Mutations in an antibody Fv directed at rubredoxin

The target was rubredoxin from Gammaproteobacteria.

Target sequence (residues cited without a prefix): MNTVVKEETSATTTADLGPRMQCSVCQWIYDPAKGEPMQDVAPGTPWSEVPDNFLCPECSLGKDVFEELASEQNE

Starting Fv (heavy chain H: and light chain L:, each numbered sequentially): VH: EVKLVESGGGLVQPGGSLSLSCAASGFTFGDYHMTWVRQPPGKALEWLALILKAKLNDTTEYSASVKGRFTISRDNSQSILYLQMNALRAEDSATYYCTRNLEGYMALAYWGQGTTLTVSS VL: DIQMTQSPASLSVSVGETVTITCRATKNVTDDLAWYQQKQGRSPQLLVYAADELADGVPSRFSGSGSGTQFSLRINSLQSEDFGNYYCQHVRTLPFTFGGGTKLEIK

Predicted starting complex, target first:
């Protein structure tokens, strides 16, 4: 009695991950759908679950310089 | 082997200007962030200015002590880092070091020998 | 800005002893902490990055530890070439401030 559940769960992997985050210094974007596998952050990892010692792969600054990217919220 | 060689230090009067340069070799210059650090005689190290790698459009950041007076820049084709210093003050007297980051980190893996600036009235 | 406080400011010890130098940050810097050695008349050299990773070529008698706001550099079996000044630096957020330094003198 859940014939639609499987399709809904498979279609929402990117929608449930929360916002993308942007480094305020170098503008690199953390996309939860992509993760950062080189630092053992798997695709599908929301920002809140990214380890505190994560470093921007471009400028090597930590999570403190990242800001929520608001462009996905239409207005 | 990575080499960084600073030059251009000297004696300057207060209010004066001086440009330092740092010749880099042994690595692909534009692929790394570069940092100027200074050390007044007998005192601690002081972080001054950062310029990001060429891919990040040579973006710059400064300490509050020098912002507006000093300008970091780089010539990626000649592998030279610069520090233009204006409105110099006695407290700017120091040895100035050119540094390159460790791959993947902001820790400063390579340092030049330093060049000394003295600002005296 | 995050301030780094080192202690002690100086110490005199004998060759063969074990030394611990500490560094405290006013805010959490995770493991974004480096240690540098500066011998008299020379440029600084990186000893430790990421709080506990030894830089290439650094002898194993050096070790770093800590995270967050409290960090230590330990030198086991001190050698005569180890005297000089030691600095910590956080590289968490700009500006990347250094500690005030620790002068290590060999008796």
């Amino acid at each position: 009695m859940n014939t639609v559940v499987k399709e809904e769960t498979s279609a929402t992997t990117t929608a449930d991950l929360g916002p993308r985050m942007q480094c305020s210094v170098c503008q690199w974007i953390y996309d939860p759908a992509k993760g950062e596998p080189m630092q053992d952050v798997a695709p599908g990892t929301p920002w809140s679950e990214v380890p505190d010692n994560f470093l921007c792969p471009e400028c090597s600054l930590g999570k403190d310089v990242f800001e929520e990217l608001a462009s996905e919220q239409n207005e | 082997e990575v080499k960084l060689v600073e030059s251009g230090g000297g004696l300057v009067q207060p209010g004066g200007s001086l440009s330092l340069s740092c010749a880099a070799s042994g690595f692909t210059f534009g692929d790394y962030h570069m940092t100027w650090v200074r050390q007044p005689p007998g005192k601690a190290l002081e972080w001054l200015a950062l310029i990001l790698k060429a891919k990040l459009n040579d973006t710059t950041e400064y300490s509050a002590s020098v912002k507006g007076r000093f300008t970091i820049s780089r010539d990626n084709s000649q592998s030279i880092l610069y520090l233009q210093m204006n409105a110099l003050r006695a407290e700017d007297s120091a040895t100035y070091y050119c540094t390159r980051n460790l791959e993947g980190y902001m820790a400063l893996a390579y340092w030049g020998q330093g060049t000394t600036l003295t600002v005296s009235s | 800005d995050i301030q780094m406080t080192q202690s002690p400011a100086s110490l005199s010890v004998s060759v063969g002893e074990t030394v611990t130098i500490t560094c405290r940050a006013t805010k959490n810097v995770t493991d974004d902490l480096a240690w540098y050695q500066q011998k008299q008349g020379r440029s600084p050299q990186l000893l430790v990055y990421a709080a506990d990773e030894l830089a290439d070529g650094v002898p194993s008698r050096f070790s770093g530890s800590g995270s967050g706001t409290q960090f230590s550099l330990r030198i086991n079996s001190l050698q005569s070439e180890d005297f000089g000044n030691y600095y910590c630096q956080h590289v968490r957020t700009l500006p990347f401030t250094f500690g005030g330094g620790t002068k290590l003198e060999i008796k």

All structures and effects on binding were computed from models of the complex rather than measured.

1. The first candidate combined H:His33Met, H:Lys53Asn and H:Met106Gln. H:His33 and H:Lys53 had hydrogen-bonded to the backbone of target Glu58, the histidine also touching Cys59 and the lysine adding a salt bridge to Glu58, while H:Met106 lay against Cys59, Ser60 and Leu61. Predicted binding was essentially unchanged, and the starting design remained the parent. Those bonds to Glu58 disappeared, but H:Gln106 hydrogen-bonded to the Cys59 backbone. Either the lost bonds mattered little or the new one compensated.

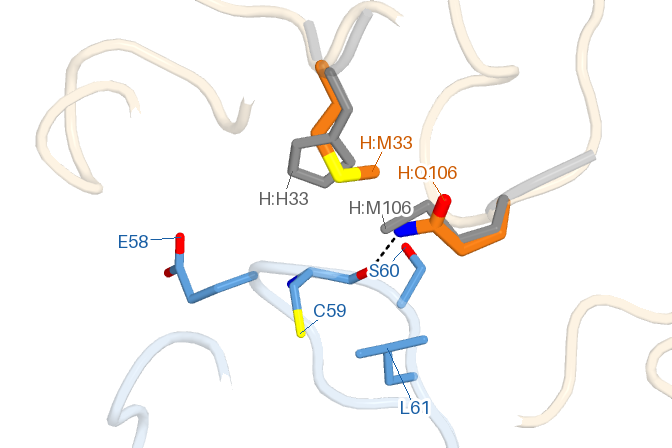
H:Met106Gln and H:His33Met beside Glu58 to Leu61, with old side chains gray, new ones orange and target residues blue. Dashes in these pictures mark polar contacts in a single prediction; some don't hold up in repeat predictions, and the text doesn't count them.

2. L:Asp32Ser changed a CDR-L1 residue that grazed Leu55, and L:Arg92Trp a CDR-L3 residue that touched Gly62, bonded to the Asp52 backbone and formed a salt bridge with Asp64. The modelled interaction became much stronger, and this candidate became the parent. L:Trp92 rested on Gly62, Lys63 and Asp64, hydrogen-bonding to Asp64 and, backbone to backbone, to Gly62. L:Leu94 gained Val25 and Leu61, although some heavy-chain packing was lost. The broad indole probably covered this surface better than arginine, though removing a negative charge near an acidic patch may also have helped.

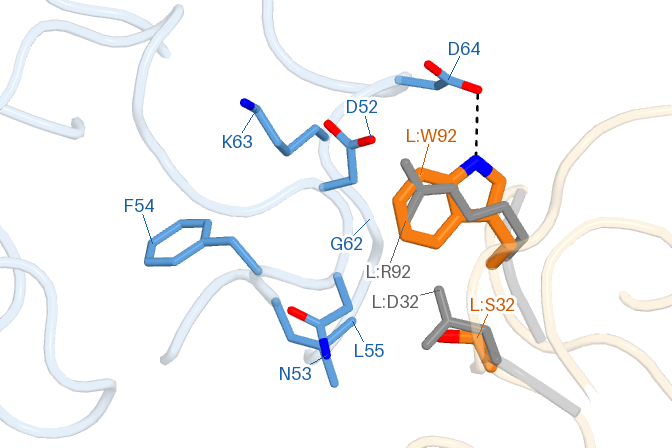
L:Arg92Trp and L:Asp32Ser with target Asp52 to Leu55 and Gly62 to Asp64.

3. Next came H:His33Trp, H:Met106His and L:Val91Leu. H:His33 had bonded to the Glu58 backbone, H:Met106 touched Cys59, and L:Val91 skimmed Ser60 and Leu61. The candidate was predicted to bind far more weakly and was dropped. No reliable complex emerged, so crowding by the bulkier side chains was only a conjecture.

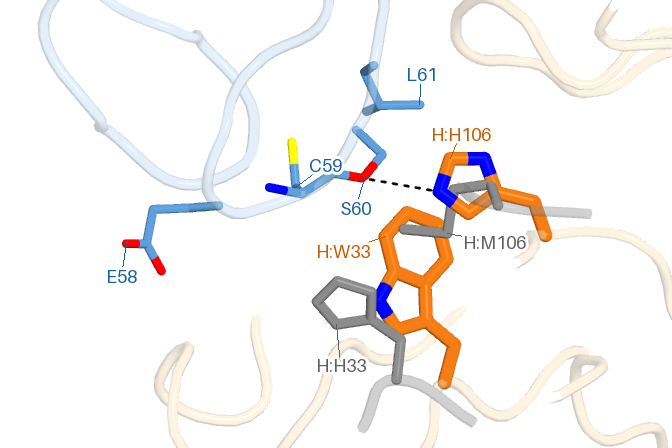
H:Met106His and H:His33Trp with target Glu58 to Leu61.

4. L:Thr30Asn, L:Ser32Ala and L:Trp92Tyr altered, respectively, a contact with Asp52 and Asn53, a marginal one with Leu55, and the indole covering Gly62 to Asp64. The predicted effect was strongly negative, and the parent was kept. The binding geometry was uncertain, but loss of the large ring was a plausible cause.

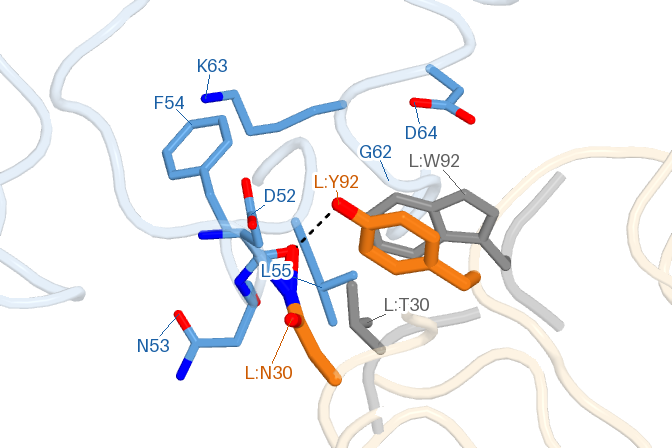
L:Trp92Tyr and L:Thr30Asn near target Asp52, Asn53 and Gly62 to Asp64.

5. H:Leu56Glu replaced a CDR-H2 residue lying against Cys26 and Glu58, and L:Asn28Arg one that just reached Asp64. The modelled interaction weakened sharply, so neither was retained. The Fv could not be placed with confidence. A carboxylate beside Glu58 might have exchanged nonpolar packing for charge repulsion.

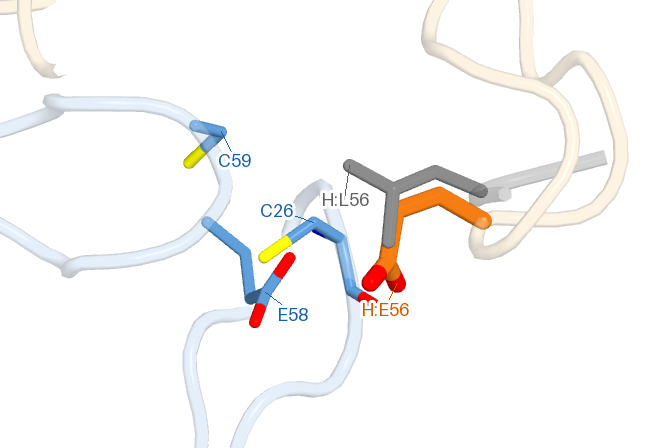
H:Leu56Glu with target Cys26, Glu58 and Cys59.

6. This candidate carried H:Leu52Ala, H:Leu56Tyr, L:Lys27Asn and L:Asp31Gly. Both leucines had touched Cys26, and H:Leu56 also Glu58; L:Lys27 formed a salt bridge with Asp64, and L:Asp31 a hydrogen bond with Asn53. Predicted binding was much weaker, and the parent stood. No dependable structure was available to explain this, although shortening three contacting side chains together probably contributed.

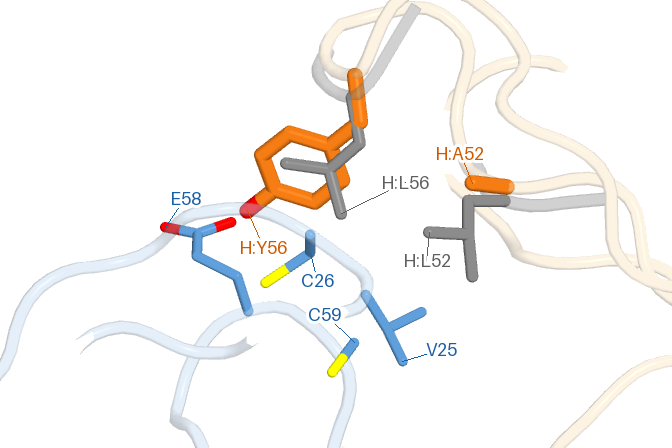
H:Leu56Tyr and H:Leu52Ala superimposed on the parent's pose, with target Val25, Cys26, Glu58 and Cys59.

7. Among H:Gly30Ser, H:Lys55Ser and H:Asn101Val, only the second altered a persistent contact, the lysine's packing and salt bridge with Glu58. The predicted effect was positive, and all three were carried forward. None of the new residues engaged the target steadily, but H:Met106 gained Leu61 and L:Thr93 gained Asp64. The benefit was presumably indirect, perhaps through loop conformation, and the salt bridge appeared dispensable.

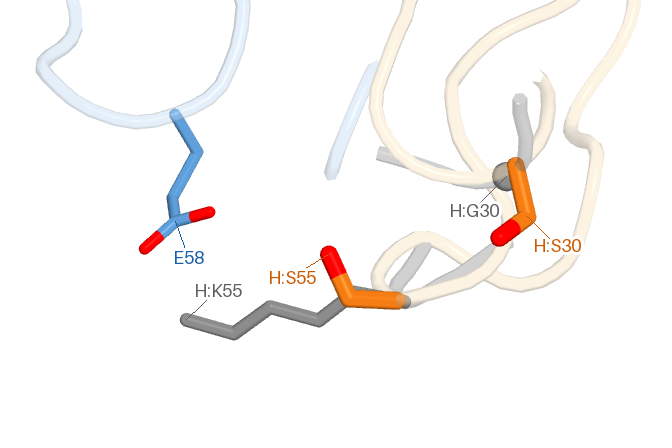
H:Lys55Ser and H:Gly30Ser with target Glu58.

8. In CDR-L1, L:Thr30Gln and L:Ser32Pro replaced one residue resting on Asp52 and Asn53 and another brushing Leu55. The candidate was predicted to bind more weakly and was set aside. L:Gln30 kept both contacts, and L:Pro32 and L:Trp92 packed against Leu55, but L:Trp92 lost Lys63 and L:Thr93 lost Asp64 and Val65. The rigid proline may have shifted the neighbouring CDR-L3.

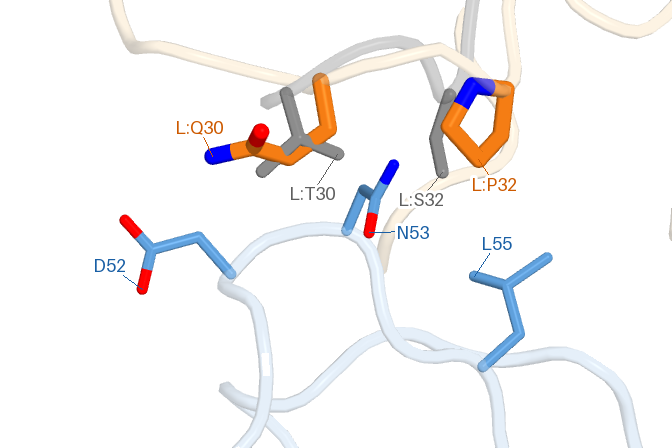
L:Thr30Gln and L:Ser32Pro with target Asp52, Asn53 and Leu55.

9. H:Leu56Ile and L:Leu94Phe changed two leucines, the first against Cys26 and Glu58, the second against Val25 and Leu61. The modelled interaction became far weaker, leaving the parent in place. Both replacements kept their partners and H:Met106 gained Ser60, yet L:Thr93 lost Asp64 and Val65. The larger phenyl ring possibly pushed that part of CDR-L3 away from the target's short helix.

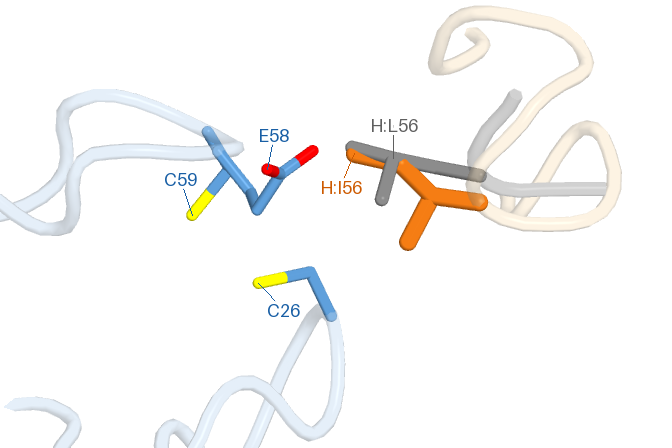
H:Leu56Ile with target Cys26, Glu58 and Cys59.

10. H:Leu56Ile and L:Thr30Gln recurred, now with H:Leu108Phe and L:Asp31Glu. H:Leu56 had touched Cys26 and Glu58, and L:Thr30 Asp52 and Asn53; H:Leu108 had no lasting contact, and L:Asp31 by now scarcely reached Asn53. Predicted to bind more tightly, this candidate became the parent. H:Ile56 and L:Gln30 preserved their contacts, and L:Glu31 hydrogen-bonded to Asn53, plausibly through its longer reach. L:Trp92 gained Asn53 and Leu55, H:Leu52 gained Val25, and L:Leu94 lost Leu61. H:Phe108 made no steady contact but may have acted indirectly. The result pointed to L:Pro32 and L:Phe94 as the likelier causes of the two preceding losses.

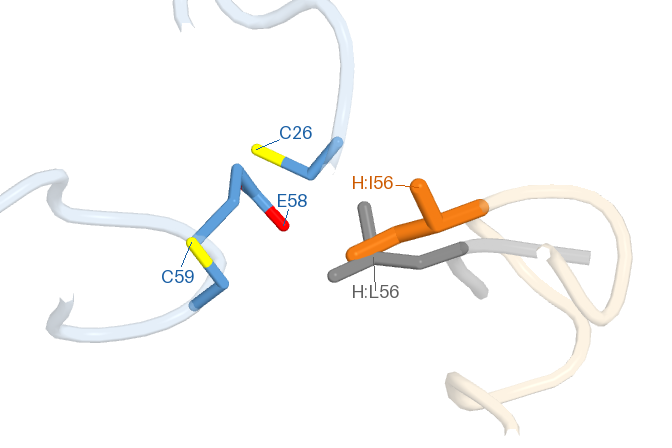
H:Leu56Ile in this candidate, beside target Cys26, Glu58 and Cys59.

11. H:His33Asn, H:Leu52Met, H:Gly104Ser and L:Trp92Arg were made together. H:His33 had bonded to Glu58, H:Leu52 touched Val25 and Cys26, the H:Gly104 backbone bonded to Ser60, and L:Trp92 spanned Asn53, Leu55, Gly62 and Asp64. The predicted effect was negative, and none was adopted. Both heavy-chain hydrogen bonds vanished, although the H:Met106 backbone picked up Ser60. L:Arg92 held only Gly62 and the Asp52 backbone, and L:Glu31 lost its bond to Asn53. Reduced coverage probably outweighed any attraction of arginine to this acidic region.

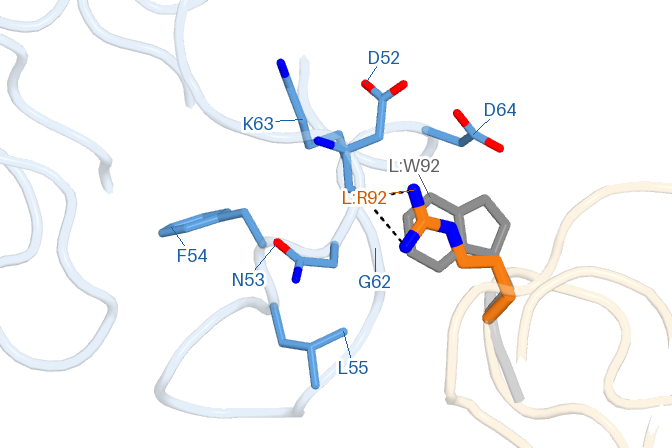
L:Trp92Arg with target Asp52 to Leu55 and Gly62 to Asp64.

12. L:Gln30Tyr, L:Val91Met and L:Trp92Met affected the glutamine on Asp52 and Asn53, the valine bordering Ser60 and Leu61, and the indole bridging Asn53 and Leu55 to Gly62 and Asp64. Much weaker binding was predicted, and the candidate was discarded. L:Tyr30 retained only Asp52, L:Met92 only Asp64, and the L:Glu31 hydrogen bond broke. A flexible methionine seemingly could not replace a flat ring that also donates a hydrogen bond.

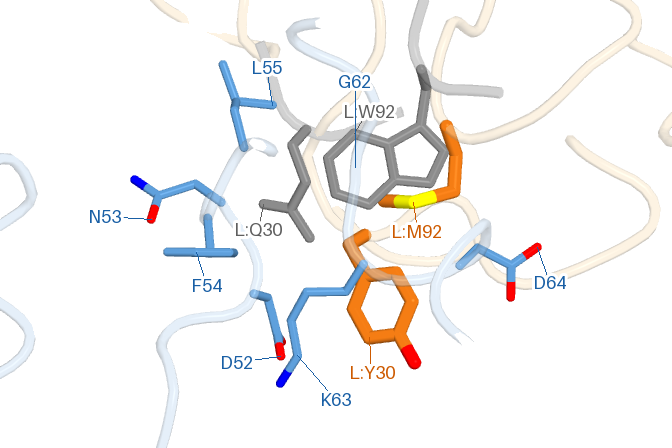
L:Trp92Met and L:Gln30Tyr near target Asp52, Asn53, Leu55, Gly62 and Asp64.

13. H:Leu52Phe, H:Gly104Pro and L:Val91Pro replaced the leucine on Val25 and Cys26, the glycine bonded to Ser60, and the valine at the edge of Ser60 and Leu61. The modelled interaction weakened greatly, and the parent was retained. H:Phe52 exchanged Cys26 for Cys59, while H:His33 and H:Lys53 lost their bonds to Glu58. H:Pro104 kept the Ser60 bond and H:Glu103 added another. The ring may have displaced Glu58, or the prolines may have strained their loops.

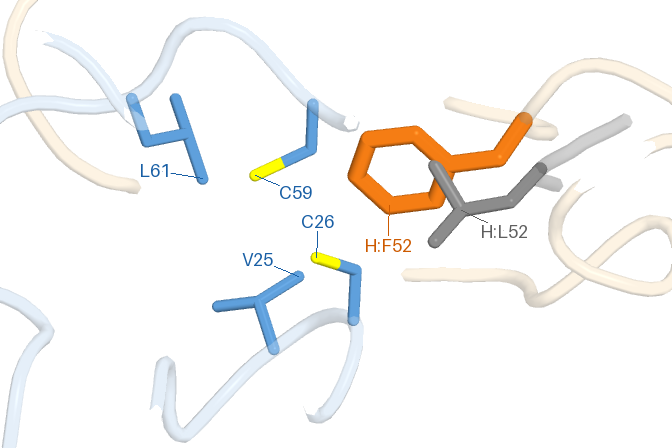
H:Leu52Phe with target Val25, Cys26, Cys59 and Leu61.

14. H:His33Phe and L:Glu31Asp changed residues hydrogen-bonded to the Glu58 backbone and to Asn53, respectively. The predicted effect was roughly neutral, so the parent stayed. L:Asp31 no longer held Asn53 and several Glu58 contacts lapsed, but H:Phe33 met Cys59, H:Tyr105 met Ser60, and the backbone bond to Ser60 passed from H:Gly104 to H:Met106. New packing apparently balanced the losses.

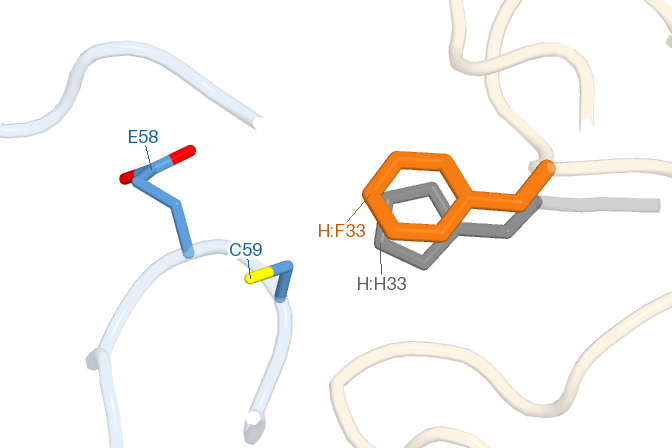
H:His33Phe with target Glu58 and Cys59.

15. L:Val91Leu and L:Trp92Tyr altered adjacent residues, one glancing off Ser60 and Leu61, the other covering Asn53, Leu55, Gly62 and Asp64. The candidate was predicted to bind far more weakly and was not kept. L:Tyr92 stayed on Gly62 and Asp64 and bonded to the Lys63 backbone, but lost Asn53, Leu55 and the Asp64 hydrogen bond; L:Glu31 also lost its bond. The smaller ring probably could not span both target segments, while L:Leu91 added bulk without new contacts.

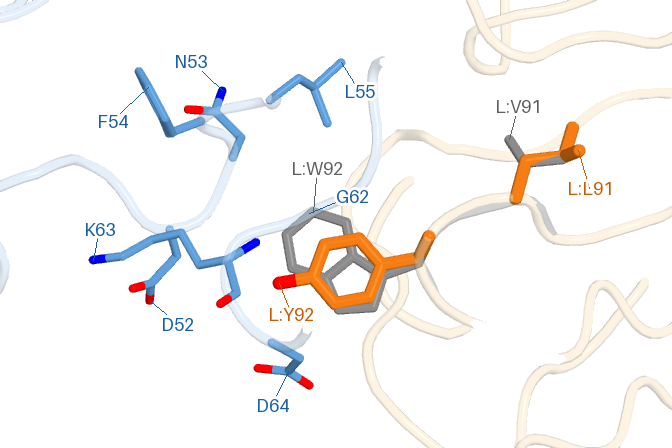
L:Trp92Tyr and L:Val91Leu with target Asp52 to Leu55 and Gly62 to Asp64.

16. L:Trp92Tyr was then combined with H:His33Met and H:Met106Ile, replacing the same bridging indole, the histidine bonded to Glu58 and the methionine on Leu61. The modelled interaction was weaker, and the parent remained. L:Tyr92 again missed Asn53 and Leu55. H:Met33 touched Cys59, H:Ile106 covered Cys59 to Leu61, and L:Leu94 regained Leu61. This packing, or the retention of L:Val91, may explain why the loss was milder than in the previous candidate.

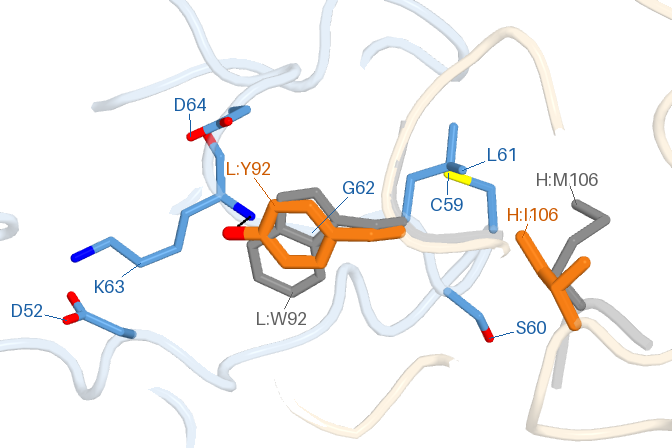
L:Trp92Tyr and H:Met106Ile with target Asp52 and Cys59 to Asp64.

17. H:Tyr105Arg replaced a CDR-H3 ring lying on Leu55, and L:Val91Ile the valine in slight contact with Ser60 and Leu61. The predicted effect was negative, and both were rejected. H:Arg105 merely grazed Ser60, and L:Ile91 remained peripheral. Loss of nonpolar cover over Leu55 was the likeliest reason.

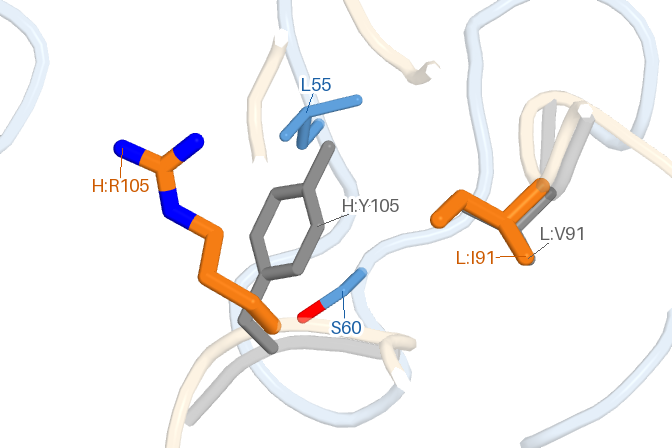
H:Tyr105Arg and L:Val91Ile with target Leu55 and Ser60.

Candidate 10 was the best overall, with a confidently modelled interface and much tighter predicted binding than the starting Fv. It carried H:Gly30Ser, H:Lys55Ser, H:Leu56Ile, H:Asn101Val, H:Leu108Phe, L:Thr30Gln, L:Asp31Glu, L:Asp32Ser and L:Arg92Trp.

Final sequence: VH: EVKLVESGGGLVQPGGSLSLSCAASGFTFSDYHMTWVRQPPGKALEWLALILKASINDTTEYSASVKGRFTISRDNSQSILYLQMNALRAEDSATYYCTRVLEGYMAFAYWGQGTTLTVSS VL: DIQMTQSPASLSVSVGETVTITCRATKNVQESLAWYQQKQGRSPQLLVYAADELADGVPSRFSGSGSGTQFSLRINSLQSEDFGNYYCQHVWTLPFTFGGGTKLEIK

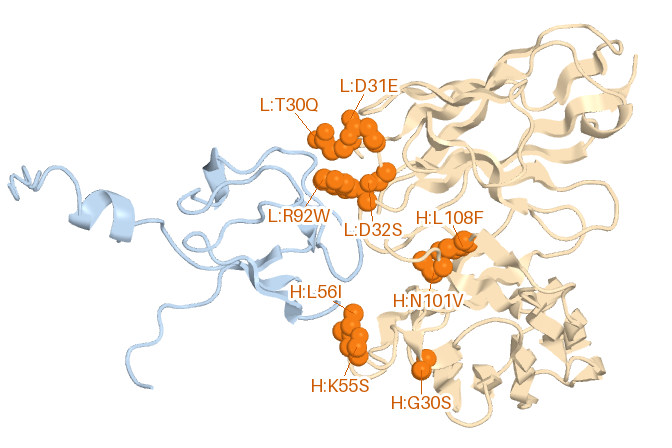
The final complex, with the target pale blue, the binder pale orange and side chains differing from the start as orange spheres.

The predictions most clearly favored tryptophan at L:92, bridging target Asn53 and Leu55 to Gly62 and Asp64. Every candidate that replaced it with tyrosine, methionine or arginine fared worse, although no mutation was tested alone. They also favored polar L:Gln30 and L:Glu31 near Asn53, aromatic H:Tyr105 on Leu55, and glycine at H:104, whose backbone bonded to Ser60. Medium-sized aliphatic residues at H:52, H:56 and L:94 suited Val25 and Cys26, while nonpolar H:Met106 and L:Phe96 covered Leu61. The bonds from H:His33 and H:Lys53 to Glu58 appeared more negotiable. The models argued against aromatic residues at those three aliphatic positions, an acid at H:56, proline at L:32, and any enlargement or proline substitution of L:Val91, all of which appeared only in candidates predicted to bind more weakly.